User: What are the starting sequences?

Advisor: The target, a DUF4160 domain-containing protein from Actinomycetes, or possibly one domain of it, is: MPKLSFFYGISIYMYPRDHNPPHFHAIYGEFSAQVLISNGLLVNGSLPRRAERLVREWLHAHQNEIYQAWINLQGGKSVEAIEPLR

The starting 91-residue minibinder is: RHHYSRRDYRRALRRVRRILRRLAREARRLFRRAGLSKGEFADFMREFFRDQAIFWERELRRRFPRFFSRRDFRRFMRDLLEDILREVERE

In silico complex, binder last:
């Protein structure tokens, strides 16, 4: 199950059997980007500044859950959705 | 932008179609790489399109309040999703 969260028009996805380093995918309108879980850096694609800030705020608020989701997904387990940014 | 026409609105819908087709192709490549089935992709696309509809409805209603129709936009999104899923089934 690839969808992890949705807030302020930003969709967050994570995929099984994806490559390292640990990351998730963010989609906002026409923009898509891969985001490193460790530090929130965008490594492929781009997001508008406001969307990027919101994604990093969400990452900061849920970093342990997001890391656990990565570990579970790469280990063949399902994951639950993570609470959206308020 | 008080000077938008219906032609401008139709052009915006064509742009939304192009964006969604690109994002769907990106997702399809990731699903294939991850070994996920066509059925799993179809389920993902239904959820993805629901989220995308929230985003684009907000943008289109804001920019084209005189021409935006939620009923017509829902039909546009449904038809586009059906086209994409039909294309994937032919793979």
């Amino acid at each position: 199950m690839p969808k992890l969260s949705f807030f302020y028009g930003i969709s967050i996805y994570m995929y099984p059997r994806d490559h390292n380093p640990p990351h998730f995918h963010a989609i906002y309108g026409e923009f898509s980007a891969q985001v490193l879980i460790s530090n929130g850096l965008l490594v492929n694609g781009s997001l508008p500044r406001r969307a990027e800030r919101l994604v990093r705020e969400w990452l900061h608020a849920h970093q342990n859950e997001i890391y656990q989701a990565w570990i579970n997904l790469q280990g063949g387990k399902s994951v639950e959705a993570i609470e959206p940014l308020r | 932008r008080h000077h938008y026409s219906r032609r401008d609105y139709r052009r915006a819908l064509r742009r939304v179609r192009r964006i969604l087709r690109r994002l769907a192709r990106e997702a399809r490549r990731l699903f294939r790489r991850a070994g996920l089935s066509k059925g799993e992709f179809a389920d993902f696309m239904r959820e993805f399109f629901r989220d995308q509809a929230i985003f684009w409805e907000r943008e289109l209603r804001r920019r084209f309040p005189r021409f935006f129709s939620r009923r017509d936009f829902r039909r546009f999104m449904r038809d586009l999703l059906e086209d994409i899923l039909r294309e994937v089934e032919r793979e």

User: Where do they meet?

Advisor: Two binder helices lie against target strands bearing Phe6, Tyr13, His25 and Ile27, and target loops spanning Met1–Lys3, Tyr15–His19 and Gly29–Glu30. All structures and outcomes here come from computational prediction, not measurement. Each design is compared with the current lead, initially the starting sequence.

User: What about p.Phe44Val with p.Phe55Glu? In binder helix 2, Phe44 rests on target Pro2 and Tyr13, and Phe55 on target Tyr28 and Gly29.

Advisor: The pair is predicted to weaken binding greatly. No reliable pose emerges, perhaps because two aromatic supports vanish together.

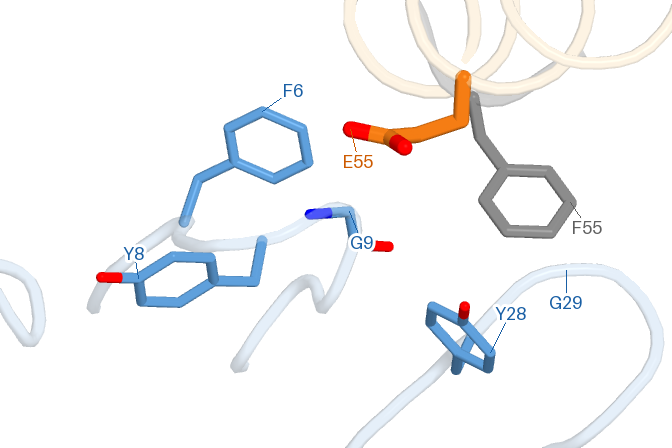
The p.Phe55Glu variant overlaid on the earlier pose near target Tyr28 and Gly29, with the old side chain gray, the new orange and target residues blue. Throughout, dashed lines are the polar contacts of just the one model drawn; the description keeps to bonds found in a majority of the models.

User: And p.Leu36Asn with p.Glu47Phe? The binder's loop leucine touches target Pro16; its helix 2 glutamate forms a salt bridge with target Lys3.

Advisor: These are predicted to weaken binding. Asn36 hydrogen-bonds to target Arg17, and Phe47 meets target Met1, Lys3 and Tyr13, apparently not repaying the lost proline packing and charge pairing.

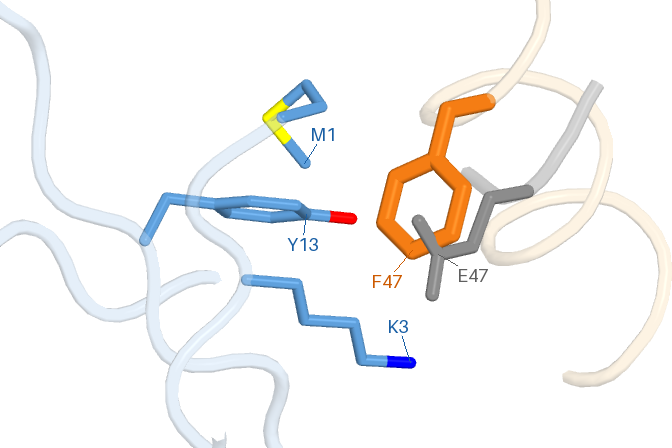
Here p.Glu47Phe faces target Met1, Lys3 and Tyr13.

User: Binder Arg22, in helix 1, hydrogen-bonds to target Glu30's backbone. What does p.Arg22Lys do?

Advisor: It is predicted to weaken binding. Lysine keeps the charge but makes no lasting contact, suggesting that arginine's reach and hydrogen-bonding geometry matter.

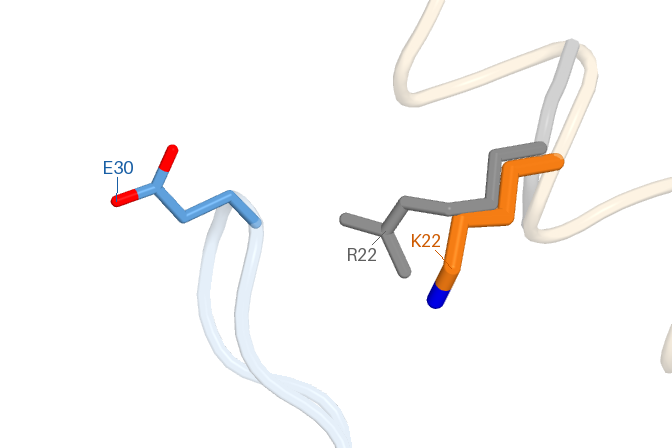
The p.Arg22Lys replacement beside target Glu30.

User: What of p.Leu36Glu, at the leucine touching target Pro16?

Advisor: Weaker binding is predicted. Glu36 pairs with target Arg17, but binder Leu30 and Ala34 lose packing on target His25 and Pro16, respectively. An exposed salt bridge probably compensates poorly.

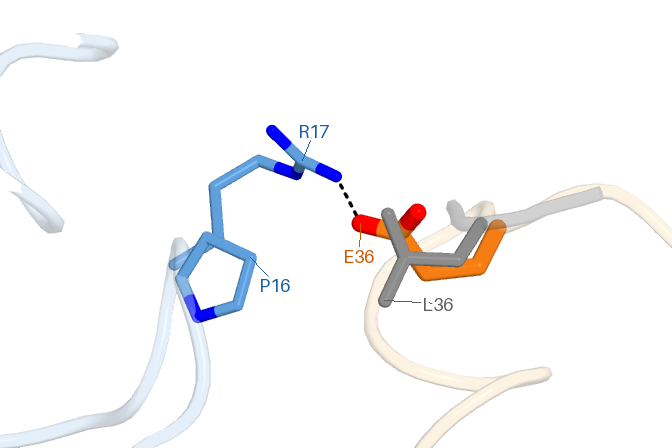
Target Pro16 and Arg17 with p.Leu36Glu.

User: And p.Phe55Asp, at the ring covering target Tyr28 and Gly29?

Advisor: This alone is predicted to weaken binding greatly, leaving no dependable pose. Glycine lets a flat ring approach the backbone closely, whereas a carboxylate there would probably shed water for little return.

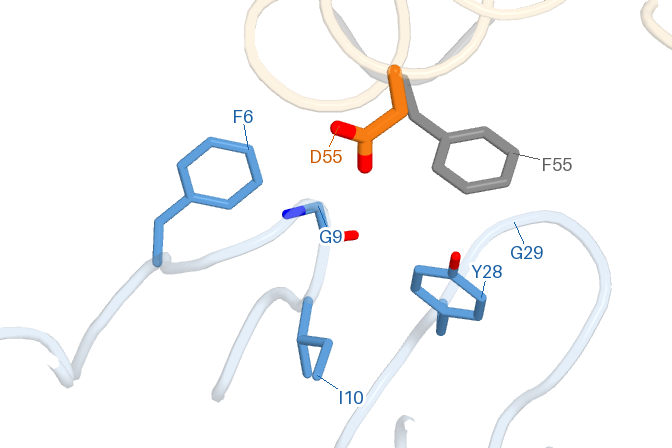
The p.Phe55Asp variant overlaid on the earlier pose near target Tyr28 and Gly29.

User: Suppose p.Phe55Trp, at that same ring, accompanies p.Arg15Ile, at a helix 1 salt bridge to target Glu30?

Advisor: Much weaker binding is predicted. Binder Ile15 makes no stable contact, while Trp55 keeps the old partners and adds target Gly9. Either the missing bridge or the bulkier ring could be responsible.

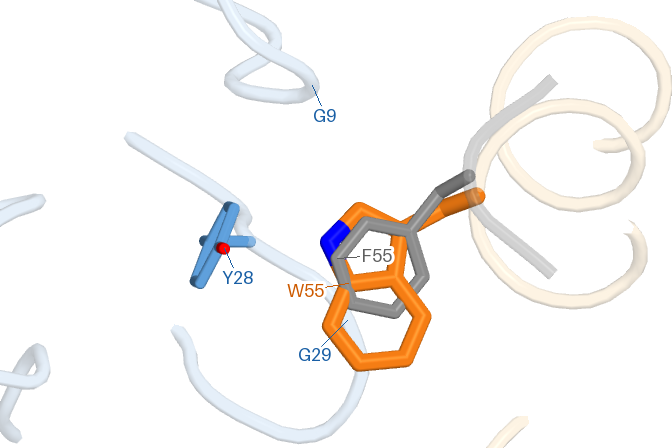
Here p.Phe55Trp adjoins target Gly9, Tyr28 and Gly29.

User: Binder Leu23, in helix 1, leans on target Ile27. How does p.Leu23His fare?

Advisor: It is predicted to strengthen binding greatly and becomes the current lead. Histidine retains that contact and hydrogen-bonds to target Gly29's backbone, probably satisfying a polar group that leucine cannot.

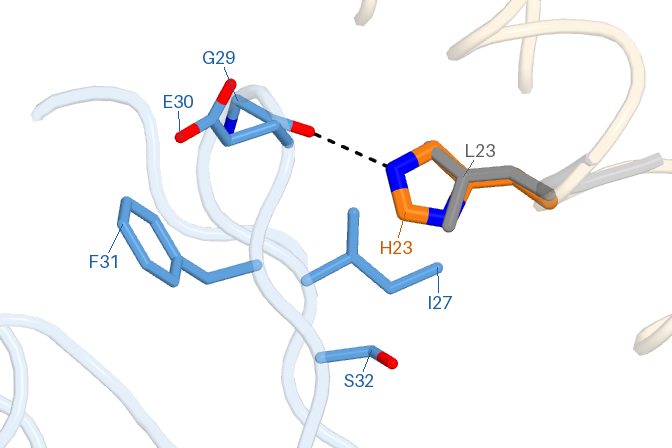
The p.Leu23His replacement near target Ile27 and Gly29.

User: What about p.Arg15Tyr with p.Phe31Trp? The arginine pairs with target Glu30; the helix 1 phenylalanine contacts target Pro2 and Tyr15.

Advisor: Together they are predicted to weaken binding. Binder Tyr15 offers Glu30 only a neutral hydrogen bond, and Trp31 adds bulk without new partners. Either could be costly.

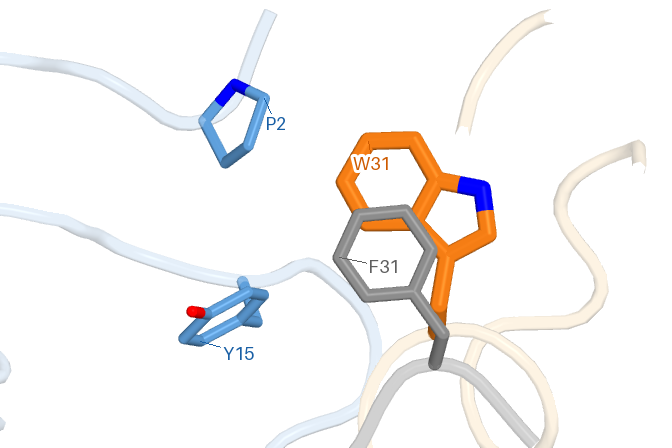
Target Pro2 and Tyr15 with p.Phe31Trp.

User: And p.His23Ile with p.Leu30Tyr? The histidine engages target Ile27 and Gly29; the helix 1 leucine lies on target Tyr15 and His25.

Advisor: Predicted binding weakens. Ile23 keeps the packing but cannot form the hydrogen bond, a likely cost. Tyr30 also trades target His25 for Asp18.

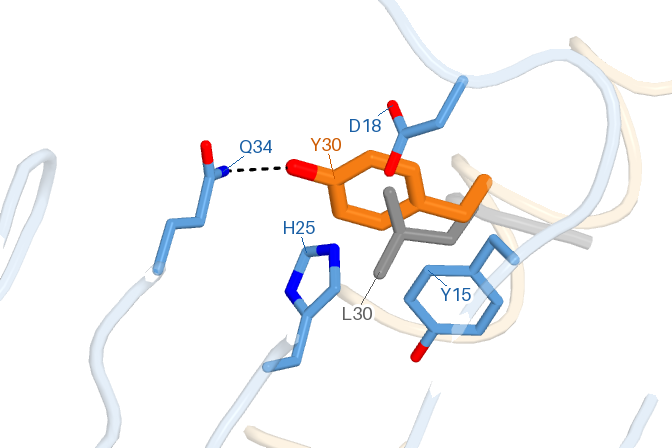
Here p.Leu30Tyr faces target Tyr15, Asp18 and His25.

User: Consider p.Ala34Tyr with p.Glu47Asp. The helix 1 alanine touches target Pro16 and hydrogen-bonds to Arg17 through backbone; the glutamate now just rests against target Lys3.

Advisor: They are predicted to weaken binding, although Tyr34 hydrogen-bonds to target Asp18 and Asp47 forms a salt bridge with Lys3. Binder Leu30 and Phe31 lose some packing, so tyrosine may be crowding the helix.

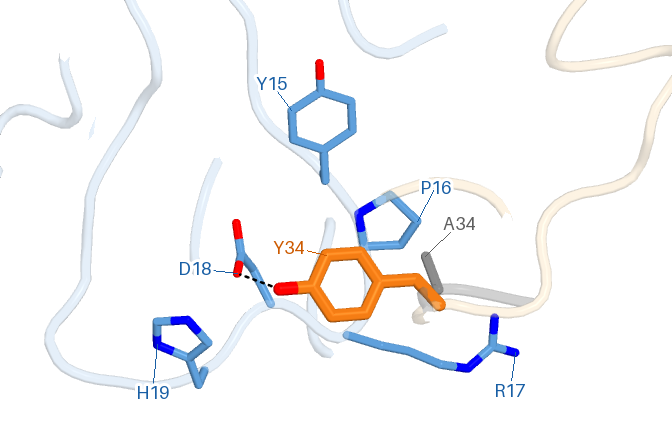
The p.Ala34Tyr replacement beside target Tyr15 through His19.

User: What do p.Phe48Ile and p.Gln52Met do in helix 2? The phenylalanine covers target Tyr13 and Ile27; the glutamine grazes target Ser11, Ile27 and Gly29.

Advisor: The prediction is weaker binding. Ile48 keeps both partners and Met52 reaches Ile27, but binder Leu30 and Phe31 again lose packing. The contacts leave the cause unclear.

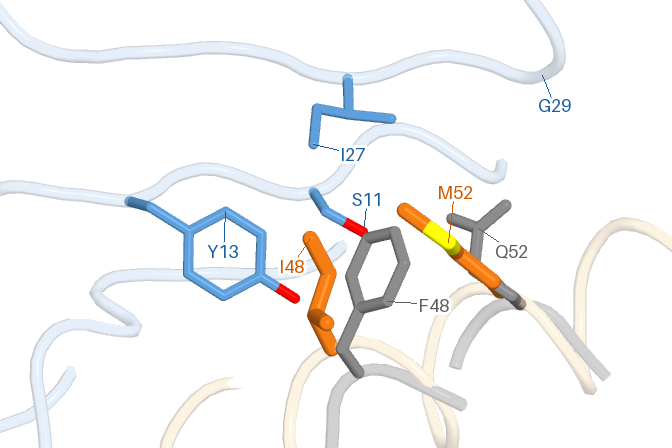
Target Tyr13 and Ile27 with p.Phe48Ile and p.Gln52Met.

User: And p.Phe44His with p.Phe48Met? Both rings touch target Tyr13, the first also Pro2 and the second Ile27.

Advisor: This pair is predicted to strengthen binding and joins the current lead. His44 keeps its packing and hydrogen-bonds to target Tyr15; Met48 retains Tyr13. Binder Asp51 and Gln52 gain hydrogen bonds to target Ser11 and Gly29, respectively. Better polar pairing may help, though neither replacement is isolated.

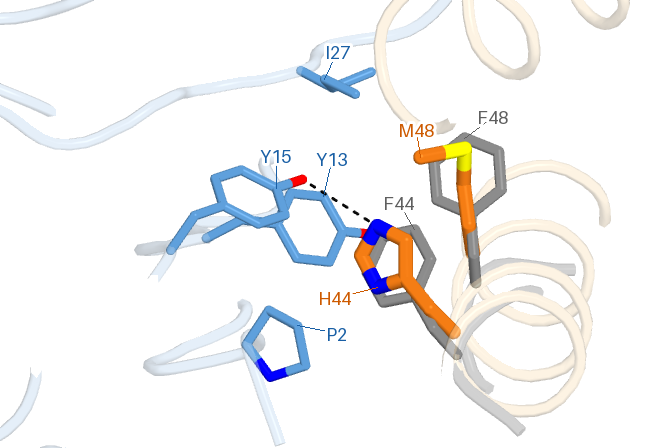
Here p.Phe44His and p.Phe48Met meet target Pro2, Tyr13, Tyr15 and Ile27.

User: Binder Trp56, in helix 2, lies over target Gly29 and Glu30. What about p.Trp56Lys?

Advisor: It is predicted to weaken binding greatly. Lysine forms a salt bridge with Glu30 but abandons Gly29, suggesting this loop needs broad cover more than another charge.

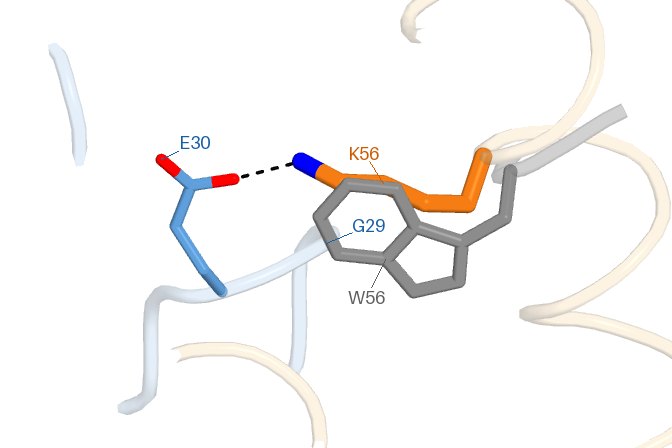
The p.Trp56Lys replacement near target Gly29 and Glu30.

User: How about p.Glu47Asp with p.Met48Leu, whose old residues touch target Lys3 and Tyr13, respectively?

Advisor: Predicted binding is essentially unchanged, so the current lead stays. Asp47 merely brushes Tyr13, while Leu48 contacts Tyr13 and Ile27, apparently substituting adequately for methionine.

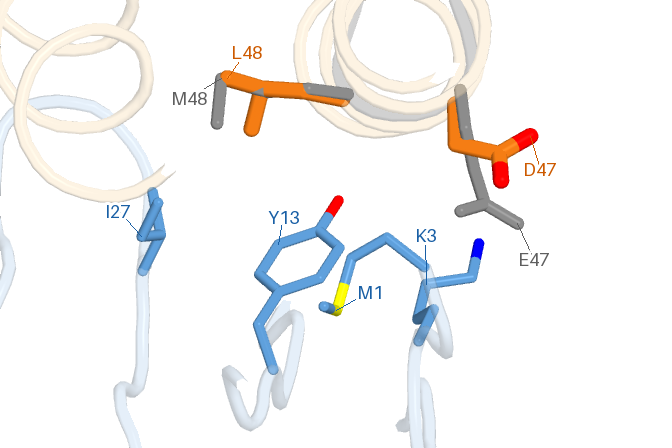
Target Lys3, Tyr13 and Ile27 with p.Met48Leu and p.Glu47Asp.

User: And p.Glu47Asp, beside target Lys3, with p.Glu26Gln, at a helix 1 hydrogen bond to target Ser32?

Advisor: Little change is predicted, and neither is kept. Gln26 preserves the bond, which seems not to need charge, and Asp47 pairs with Lys3.

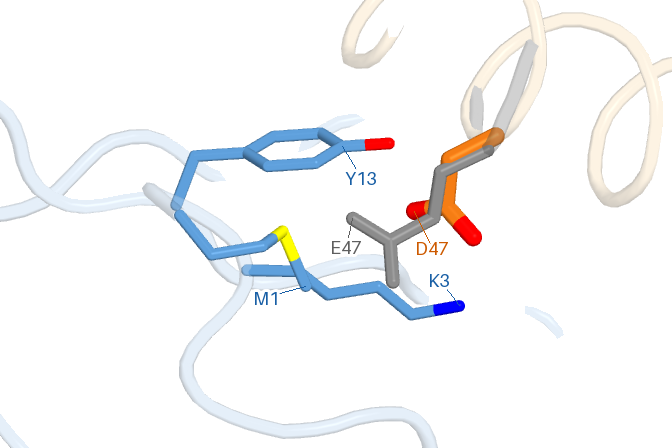
Here p.Glu47Asp faces target Met1, Lys3 and Tyr13.

User: What if p.Glu26Gln accompanies p.Glu47Phe, at those same Ser32 and Lys3 contacts?

Advisor: That is predicted to weaken binding. Gln26 holds its bond, but Phe47 leaves Lys3 for target Met1, and binder Met48 loses target Tyr13. Only position 47 differs from the previous design, implicating the ring in place of an acid.

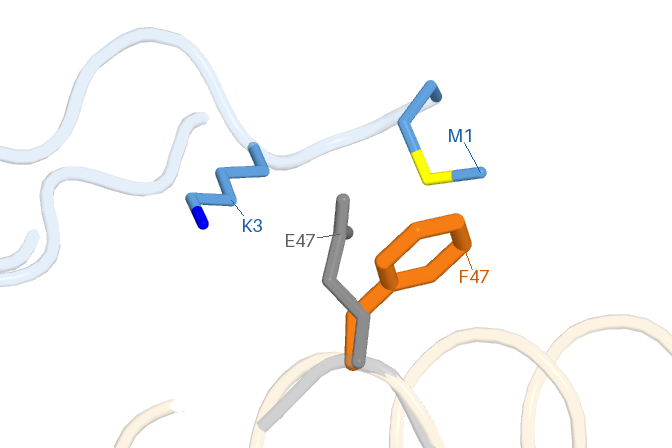
The p.Glu47Phe replacement beside target Met1 and Lys3.

User: What about p.Ala34Ile, at target Pro16 and Arg17, with p.Trp56Phe, over target Gly29 and Glu30?

Advisor: Binding is predicted to stay similar, and neither is adopted. Ile34 shifts its packing to Arg17. Phe56 still covers Gly29, suggesting a smaller ring suffices.

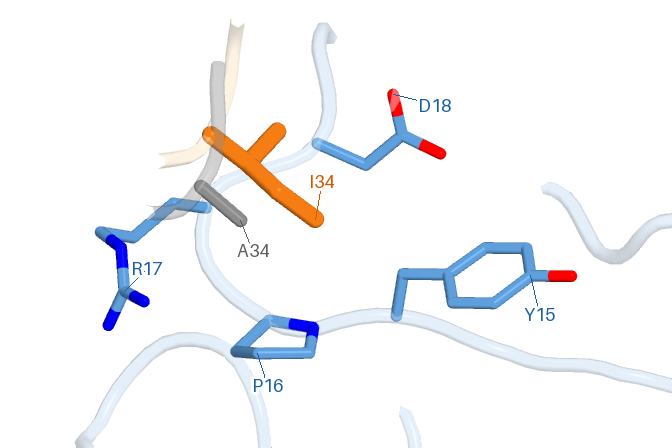
Target Pro16 and Arg17 with p.Ala34Ile.

User: And p.Gln52Leu with p.Ile54Met? The glutamine hydrogen-bonds to target Gly29's backbone; the helix 2 isoleucine touches target Phe6.

Advisor: The prediction hardly moves, leaving the current lead in place. Leu52 rests on Gly29, perhaps offsetting the lost bond, and Met54 keeps Phe6.

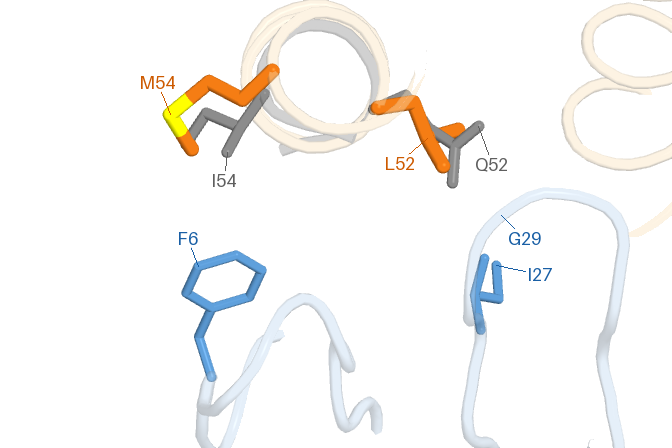
Here p.Gln52Leu and p.Ile54Met adjoin target Phe6, Ile27 and Gly29.

User: What of p.Phe31Val, at target Pro2 and Tyr15, with p.Ile54Ala, at target Phe6?

Advisor: They are predicted to strengthen binding, and both are kept. Val31 retains only Tyr15, Ala54 makes no persistent contact, and binder Leu36 leaves target Pro16, but binder Arg33 now touches and hydrogen-bonds to target His19. Less bulk may let the helices settle differently; the individual contributions are unknown.

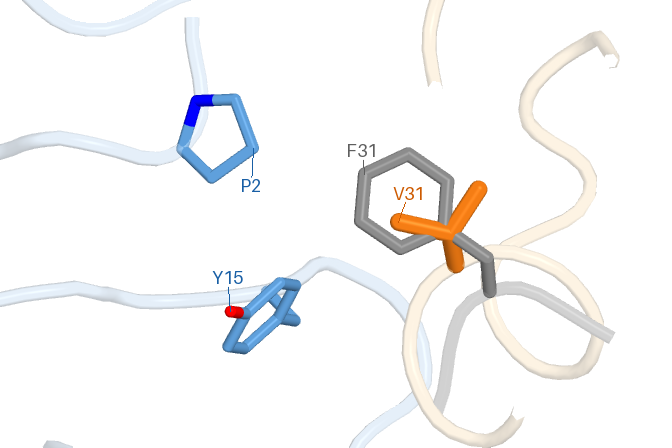
The p.Phe31Val replacement near target Pro2 and Tyr15.

User: Which design is best overall?

Advisor: That one, carrying p.Leu23His, p.Phe31Val, p.Phe44His, p.Phe48Met and p.Ile54Ala. It has a confidently modelled interface and is predicted to bind far more strongly than the start: RHHYSRRDYRRALRRVRRILRRHAREARRLVRRAGLSKGEFADHMREMFRDQAAFWERELRRRFPRFFSRRDFRRFMRDLLEDILREVERE

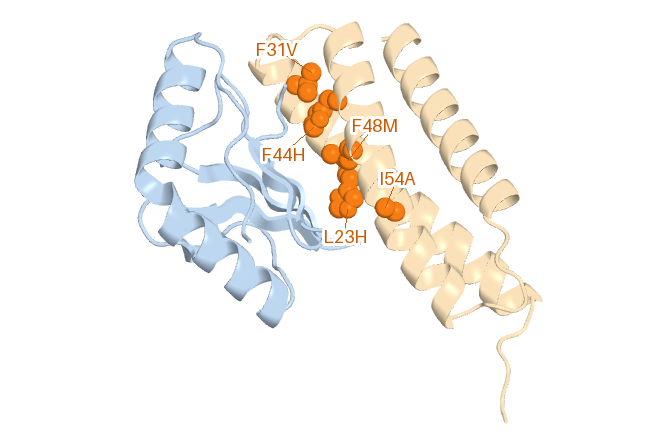
The final complex, with the target pale blue, the binder pale orange and changed side chains as orange spheres.

User: What does this target want from a binder?

Advisor: The predictions favor surrounding the target's Tyr28–Glu30 stretch with binder Phe55, an aromatic at 56, backbone hydrogen bonds from His23 and Arg22, and probably Arg15's salt bridge. Around target Tyr13 and Tyr15, they favor His44 alongside methionine or leucine at 48. Binder position 47 suits an acid near target Lys3, and smaller residues at 31 and 54 do well together.

They disfavor charges at binder positions 55 and 56, lysine at 22, glutamate at 36 and phenylalanine at 47. Polar loop residues and larger rings at 30, 31 or 34 also warrant caution, although those rings appear only in paired replacements. New hydrogen bonds seem most useful when the packing survives.